# Fitting a nanobody to the surface of FtsE

The nanobody in this study covered a patch near the C-terminal end of FtsE, a bacterial ATP-binding protein involved in cell division. The patch combines a short helix, several strands and their adjoining loops, and it mixes hydrophobic side chains with polar and charged ones.

Target sequence: MIRLFQVQKAYPGCEAALSDVSLEAGEGEFVILWGPSGAGKSTLLHLLLGAERPTQGQVWVGDRNLARISRAEMARHRRRIGVVFQDFRLLFGRSVLDNVSLALVIRGTSRRAAREEAVRWLEELGLGERLDERVERLSGGERQRVAIARALAGSPPILLADEPTSQLDAHWARKAMELFSDQTGRGAVVVLATHDPRFLQDLRHRLVRIDGGRVAEEVAG

Starting nanobody: QVQLQESGGGLVQPGGSLRLSCAASGSISSSIAVGWYRQAPGKQREPVAISISESRTNYAEPVKGRFTISRDNAQNKVYLQMNSLKPEDTAVYYCWLIDFVRSSLSWGQGTQVTVSS

In silico complex, binder last:
């Protein structure tokens, strides 16, 4: 379970990016964060990742307050998370296959098993014939599909995604949303920021509108 | 902001049919998802049906096969045809609209549907 309790996040020189945000999501829940650009969706995801600390309030994952865990526990927390960054953060100078398999190796998977699993995810995302290509030579949509494969690899119990379908055509956007949704069937928690209306294809998604750094509206799935 | 107005609710016997209508004050385009939610007494508002911008529809399991959503973009209207109505379908039905370009959500005021003998 992930939980935010009355969270505020402020940056120097800016109004608070989040104000009084409370949100809970349990195992098997798919939460869609939507709302205007700059409304605080990415900040909320960074807090859940533990990449930033709240200015006020608390962020909990399972029974652990992220403010009170050790560095080793934080590293373990992050290894339980599959992440799609808005800017992808792919390892340039590395192949498509390396970008996905190295994420698994870092989590302790053997090189052979990591490679095999990475190939399966990349094939699901239509990149089975591009495995040895360097990621900087890919289109934006292809890079986004590599980032999705990397996030899904290892079937992490928590998936955080920031605009994961923004550069995908209708076919791949639908496929990506199905793959994320499949993980909730295995008990994963998915928190996904998007303005793509195609997420509405599955009425089980919970909708949370973020506006002005606040939860403006919630619609049950 | 688009304003929404529902009509067509009422009292109907089990097994009966109703057609709900929702008039939108603005254009319904491909960037607009429209649908229906309902709220029974003492319960949370729940989804019923949606028509997304790709002319795709989806339905909540309890109403699948019995309810049909449709849209008339020329008249800026959304419809919900409800067949084989059951007492469990008794609720206030809300039309809603999501505009993903403007990042906005609009709700209608609701129309009461009562299924009782």
């Amino acid at each position: 379970m992930i939980r935010l309790f009355q969270v505020q996040k402020a940056y120097p020189g800016c109004e608070a990016a989040l104000s009084d945000v409370s949100l809970e999501a349990g195992e098997g829940e798919f939460v869609i964060l939507w709302g205007p650009s700059g409304a605080g969706k990415s900040t909320l995801l960074h807090l859940l990742l533990g990449a930033e600390r709240p200015t006020q309030g608390q962020v909990w994952v399972g029974d652990r307050n992220l403010a009170r865990i050790s560095r080793a526990e934080m590293a373990r927390h992050r290894r339980r998370i599959g992440v799609v960054f808005q800017d992808f953060r792919l390892l340039f100078g590395r192949s498509v296959l390396d970008n996905v398999s190295l994420a698994l190796v870092i989590r302790g998977t053997s090189r052979r098993a990591a490679r095999e699993e990475a190939v399966r995810w990349l094939e699901e995302l239509g990149l089975g014939e591009r495995l040895d290509e360097r990621v900087e030579r890919l289109s934006g949509g292809e890079r986004q599909r590599v980032a999705i494969a990397r996030a899904l690899a290892g079937s992490p119990p928590i998936l955080l995604a920031d605009e994961p379908t923004s550069q995908l055509d209708a076919h791949w956007a639908r496929k990506a949303m199905e793959l994320f949704s499949d993980q909730t069937g295995r008990g994963a928690v998915v928190v996904l920021a998007t303005h793509d209306p195609r997420f509405l294809q599955d009425l089980r998604h919970r909708l949370v509108r973020i506006d002005g750094g606040r939860v403006a509206e919630e619609v049950a799935g | 902001q688009v304003q929404l107005q529902e009509s067509g609710g009422g009292l109907v016997q089990p097994g009966g049919s109703l057609r709900l209508s929702c008039a939108a004050s603005g254009s319904i385009s491909s960037s607009i998802a429209v649908g229906w939610y309902r709220q029974a007494p003492g319960k949370q508002r729940e989804p019923v049906a949606i028509s997304i911008s790709e002319s795709r529809t989806n339905y909540a399991e309890p109403v699948k096969g019995r309810f049909t959503i449709s849209r008339d973009n020329a008249q800026n209207k959304v419809y919900l045809q409800m067949n084989s109505l059951k007492p469990e379908d008794t609720a206030v039905y809300y039309c809603w609209l999501i505009d993903f370009v403007r990042s906005s959500l609009s709700w209608g005021q609701g129309t009461q549907v009562t299924v009782s003998s």

Residues are numbered sequentially along each chain, without an antibody numbering scheme. All structures and binding effects here were computed, and confirming them would take experiments.

At the start, the binder's CDR2 lay against the target's L200, Q201 and L203. CDR3 covered a region including W34, P197 and E217, while framework residues reached L203, V219 and G221. Each candidate was built on the best design so far and compared with it.

## 1. F100V

The binder's F100, in CDR3, packed against the target's H195, P197 and L200. Replacing it with valine reduced predicted binding. The complex could no longer be modelled with confidence, perhaps because a short, branched side chain cannot span the surface that the ring covered.

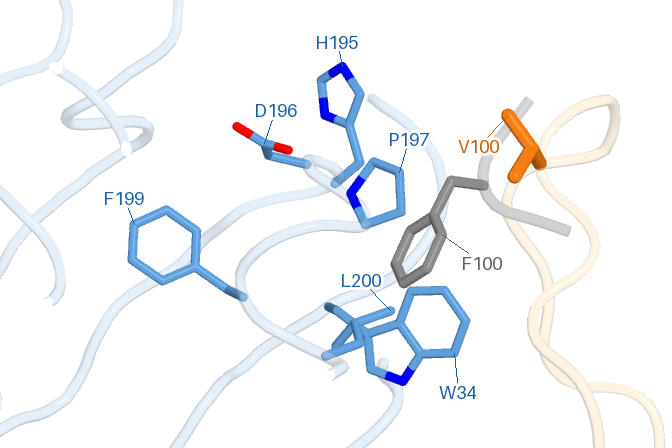
F100V near the target's H195, P197 and L200, with the old side chain gray, the new one orange and target residues blue. Dashes in these pictures mark polar contacts in a single prediction; the text goes by what most predictions agree on, which may be fewer bonds.

## 2. E54L and F100W

This candidate put tryptophan at the same CDR3 position and leucine in place of CDR2's E54, which had no consistent target contact. Predicted affinity was lower, and no reliable binding arrangement emerged. The larger ring may have fitted poorly, but the two substitutions cannot be separated.

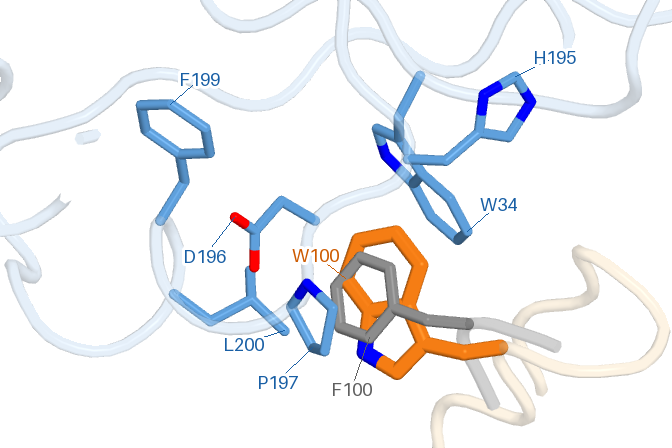
F100W beside the target's W34, H195, P197 and L200.

## 3. L105Y

In CDR3, L105 rested against the target's W34 and E217. The tyrosine version underperformed in silico, and its placement on FtsE was uncertain. A bulky, rigid ring may be hard to accommodate between those strand residues.

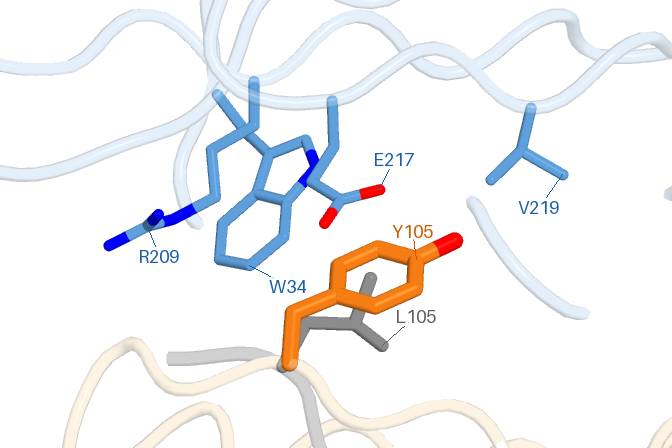
L105Y with the target's W34, R209, E217 and V219.

## 4. S103L and L105Y

Here L105Y was paired with leucine at CDR3's S103, which sat against the target's G35 and P36. Predicted binding was reduced, again without a dependable model of the complex. Since L105Y alone had done the same, the result said little about leucine at 103.

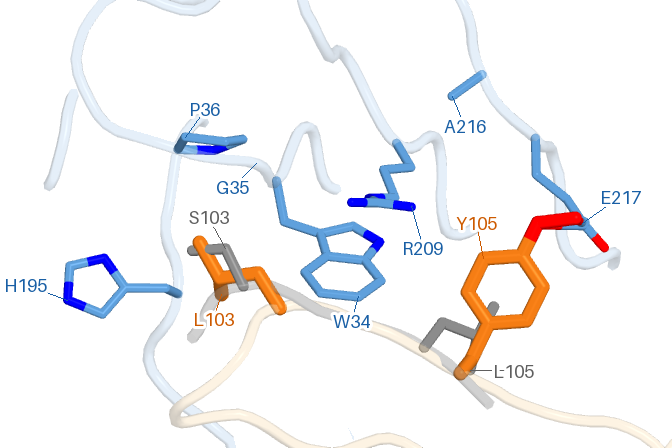
S103L and L105Y near the target's W34, G35, P36 and E217.

## 5. F100Y

Tyrosine added a single hydroxyl to the binder ring that contacted H195, P197 and L200. Predicted affinity fell, and the nanobody found no convincing position on the target. Together with the valine result, this suggested a site sensitive to both shape and polarity.

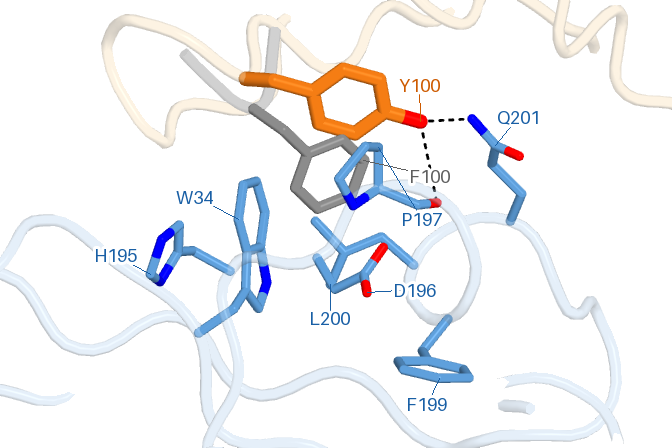
F100Y among the target's H195, D196, P197 and L200.

## 6. E54A

The binder's E54, which made no lasting contact with FtsE, was shortened to alanine. Predicted binding was essentially unchanged, so the starting design stayed in place. Alanine made no steady contact either, suggesting that this position contributed little.

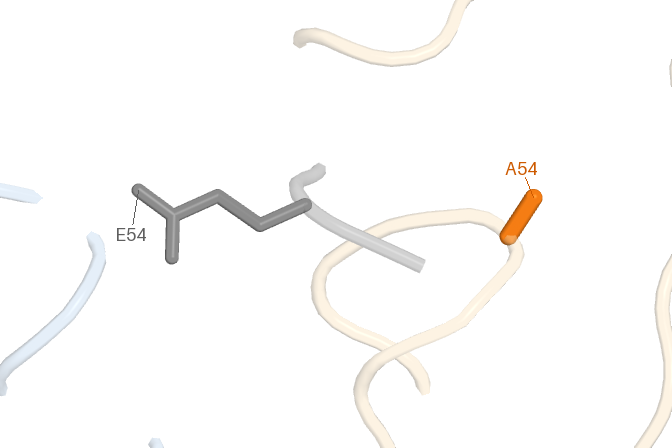
E54A, with the old binder overlaid on the new pose and no target residue close enough to draw.

## 7. S104E and L105V

In CDR3, S104 only grazed the target's W34, while L105 packed on W34 and E217. Glutamate and valine in their places lowered predicted affinity and left the binding mode unresolved. A new negative charge near E217 might have been unfavorable, though valine could also have been responsible.

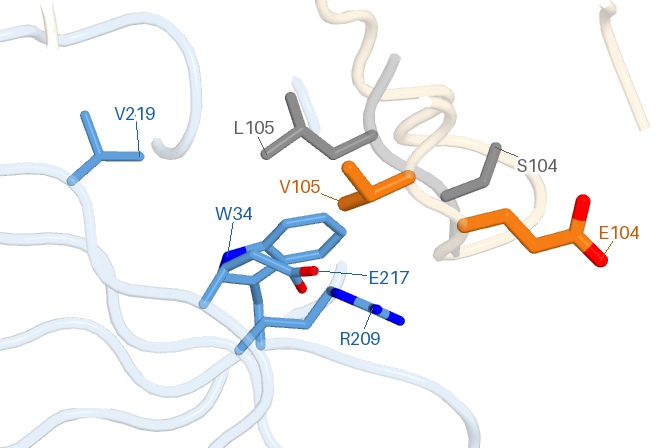
S104E and L105V near the target's W34, R209 and E217.

## 8. Y59L

CDR2's Y59 made only a glancing contact with the target's L203. With leucine there, predicted binding improved greatly, and this became the best design so far.

Leucine hardly touched L203 either, but the backbone of the binder's T57 gained a hydrogen bond to the target's Q201. The substitution may have let CDR2 settle differently, although the contacts do not fully explain so large an effect.

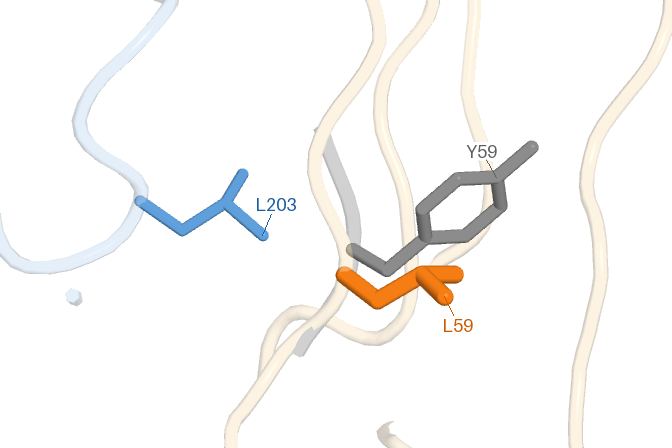
Y59L beside the target's L203.

## 9. I52V

In the Y59L design, CDR2's I52 packed on the target's R198 and Q201. Trimming it to valine left predicted affinity about level, and the substitution was not kept. Valine contacted P197, L200 and Q201, so either branched hydrophobic residue seemed able to sit against this helix.

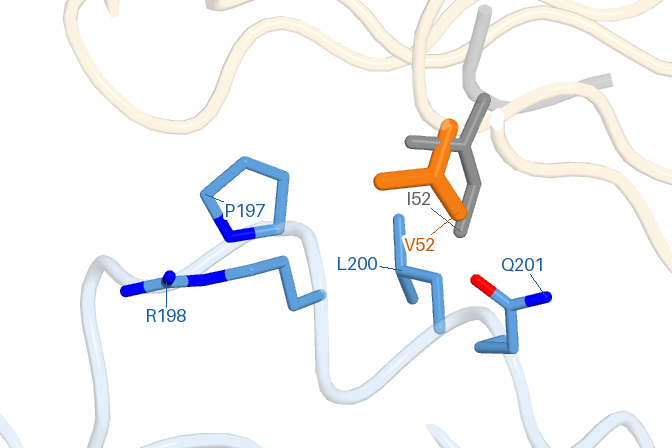
I52V with the target's P197, R198, L200 and Q201.

## 10. S103A

The binder's S103 lay against G35 and P36, and its backbone now hydrogen-bonded to the target's R209. Alanine at this position underperformed in silico. All of those contacts survived, so they do not account for the loss. The serine hydroxyl may have helped shape CDR3.

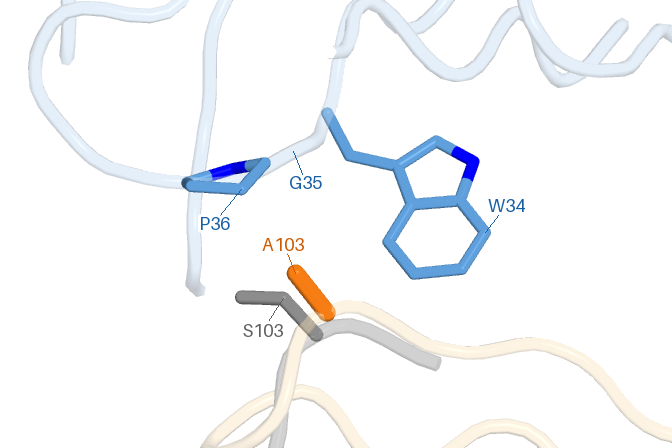
S103A beside the target's W34, G35 and P36.

## 11. R56L

CDR2's R56 held its positive charge close to that of the target's R174. Switching to leucine raised predicted affinity, and R56L joined Y59L in the best design so far.

Leucine packed against the target's Q201, while the hydrogen bond from the binder's T57 to that residue disappeared. Relief of charge repulsion, along with the new packing, probably outweighed the lost bond.

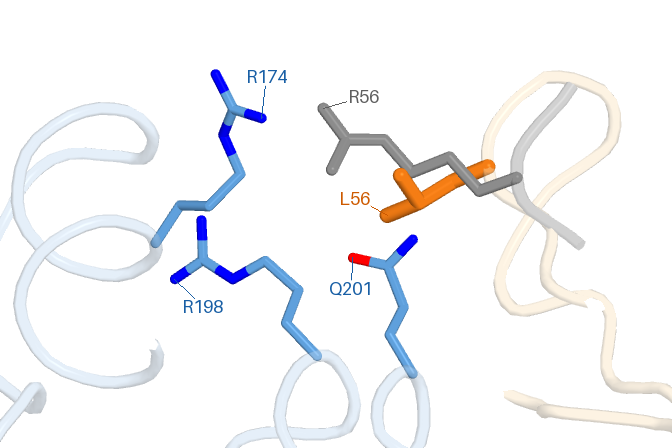
R56L near the target's R174, R198 and Q201.

## 12. A33V

A33, in CDR1, lightly brushed the target's L200. Valine made no appreciable difference to predicted binding and was not carried forward. It just reached P197 and L200, but the binder's I98 lost its packing on L200, possibly offsetting any benefit.

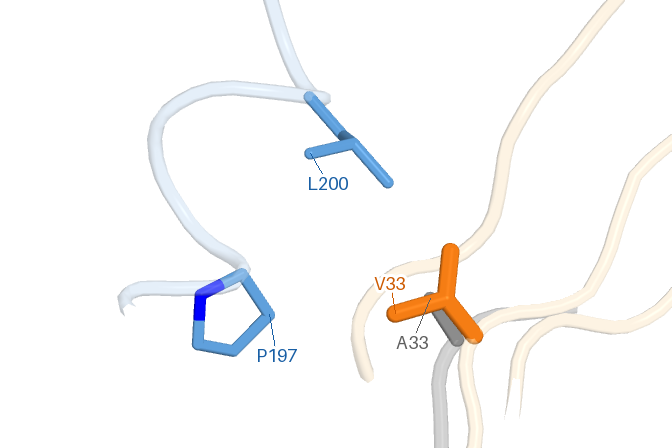
A33V with the target's P197 and L200.

## 13. L56F

The binder's new L56, which packed on Q201, was enlarged to phenylalanine. Predicted affinity dropped. The ring still contacted Q201, so the cause was unclear, but leucine's shape may suit this spot better.

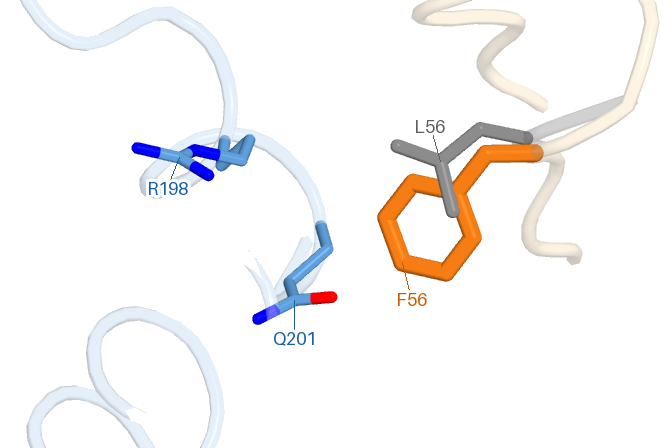
L56F beside the target's R198 and Q201.

## 14. F100H

By now the binder's F100 contacted W34, H195, D196, P197 and L200. Histidine in its place sharply reduced predicted binding.

The smaller, more polar ring kept no stable target contact. The binder's I52 and I98 also lost L200, and S103 lost P36. New contacts formed, with I32 and S103 packing on the target's W34 and R102 making a salt bridge to D211, but they evidently did not compensate. Phenylalanine appeared to anchor the surrounding interface.

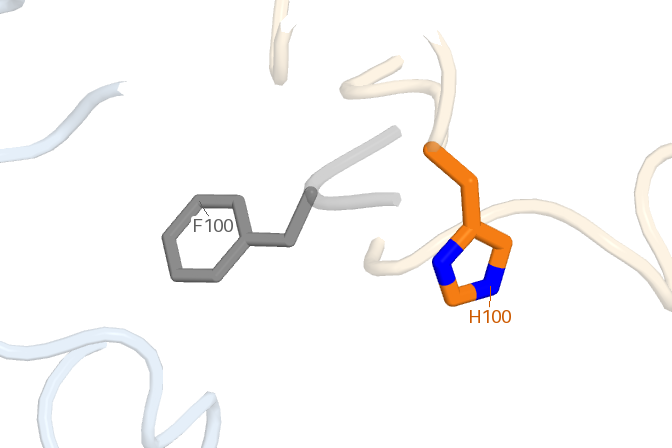
F100H, with the old binder overlaid on the new pose and no target residue near enough to show.

## 15. S104T and L105S

Threonine replaced the binder's S104, at the fringe of W34, and serine replaced L105, which packed on W34 and E217. The pair outperformed the best design so far in silico and was kept.

T104 still only skimmed W34. S105 retained the W34 packing and added a hydrogen bond to the target's E217, and the binder's W107 regained the bond to E217 that it had at the start. A small hydroxyl-bearing residue plausibly suits this carboxylate better than leucine, valine or bulky tyrosine, although neither substitution was tested alone.

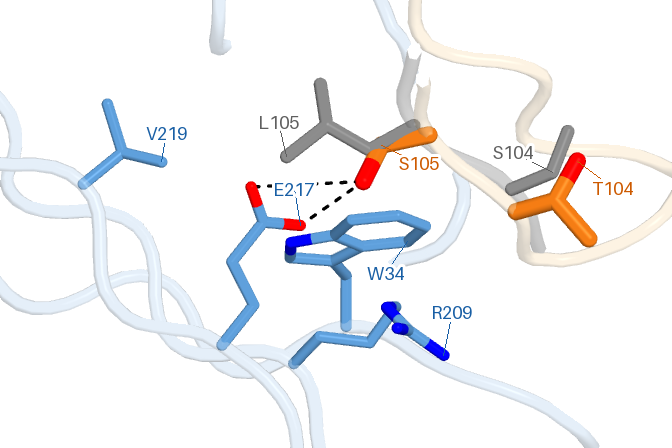
S104T and L105S with the target's W34, R209, E217 and V219.

## What FtsE wants from a binder

The best design overall carried R56L, Y59L, S104T and L105S. Its predicted binding was far better than the starting nanobody's, and its interface was modelled with confidence.

Final nanobody: QVQLQESGGGLVQPGGSLRLSCAASGSISSSIAVGWYRQAPGKQREPVAISISESLTNLAEPVKGRFTISRDNAQNKVYLQMNSLKPEDTAVYYCWLIDFVRSTSSWGQGTQVTVSS

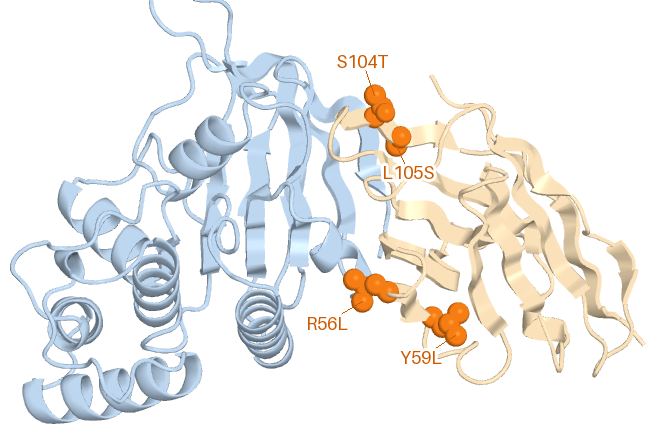
The final complex, with the target pale blue, the binder pale orange and the substituted side chains as orange spheres.

The predictions favor phenylalanine at binder position 100, against the target's W34, H195, D196, P197 and L200. Along the helix, they favor medium-sized aliphatic residues: isoleucine or valine at 52 and leucine at 56. Leucine is also preferred over tyrosine at 59, probably for an indirect reason.

Small polar residues appear to suit the far part of CDR3, with serine at 103 against G35 and P36, and the T104 and S105 pair near W34 and E217. Several binder contacts were never varied: N58 hydrogen-bonded to the Q201 backbone, I98 packed on W34, W96 on L207, P47 and I50 on L203, and Y37 and W107 on V219.

The predictions argue against valine, tyrosine or histidine at 100, tyrosine at 105, alanine at 103, and either phenylalanine or a positive charge facing the target's R174 at 56.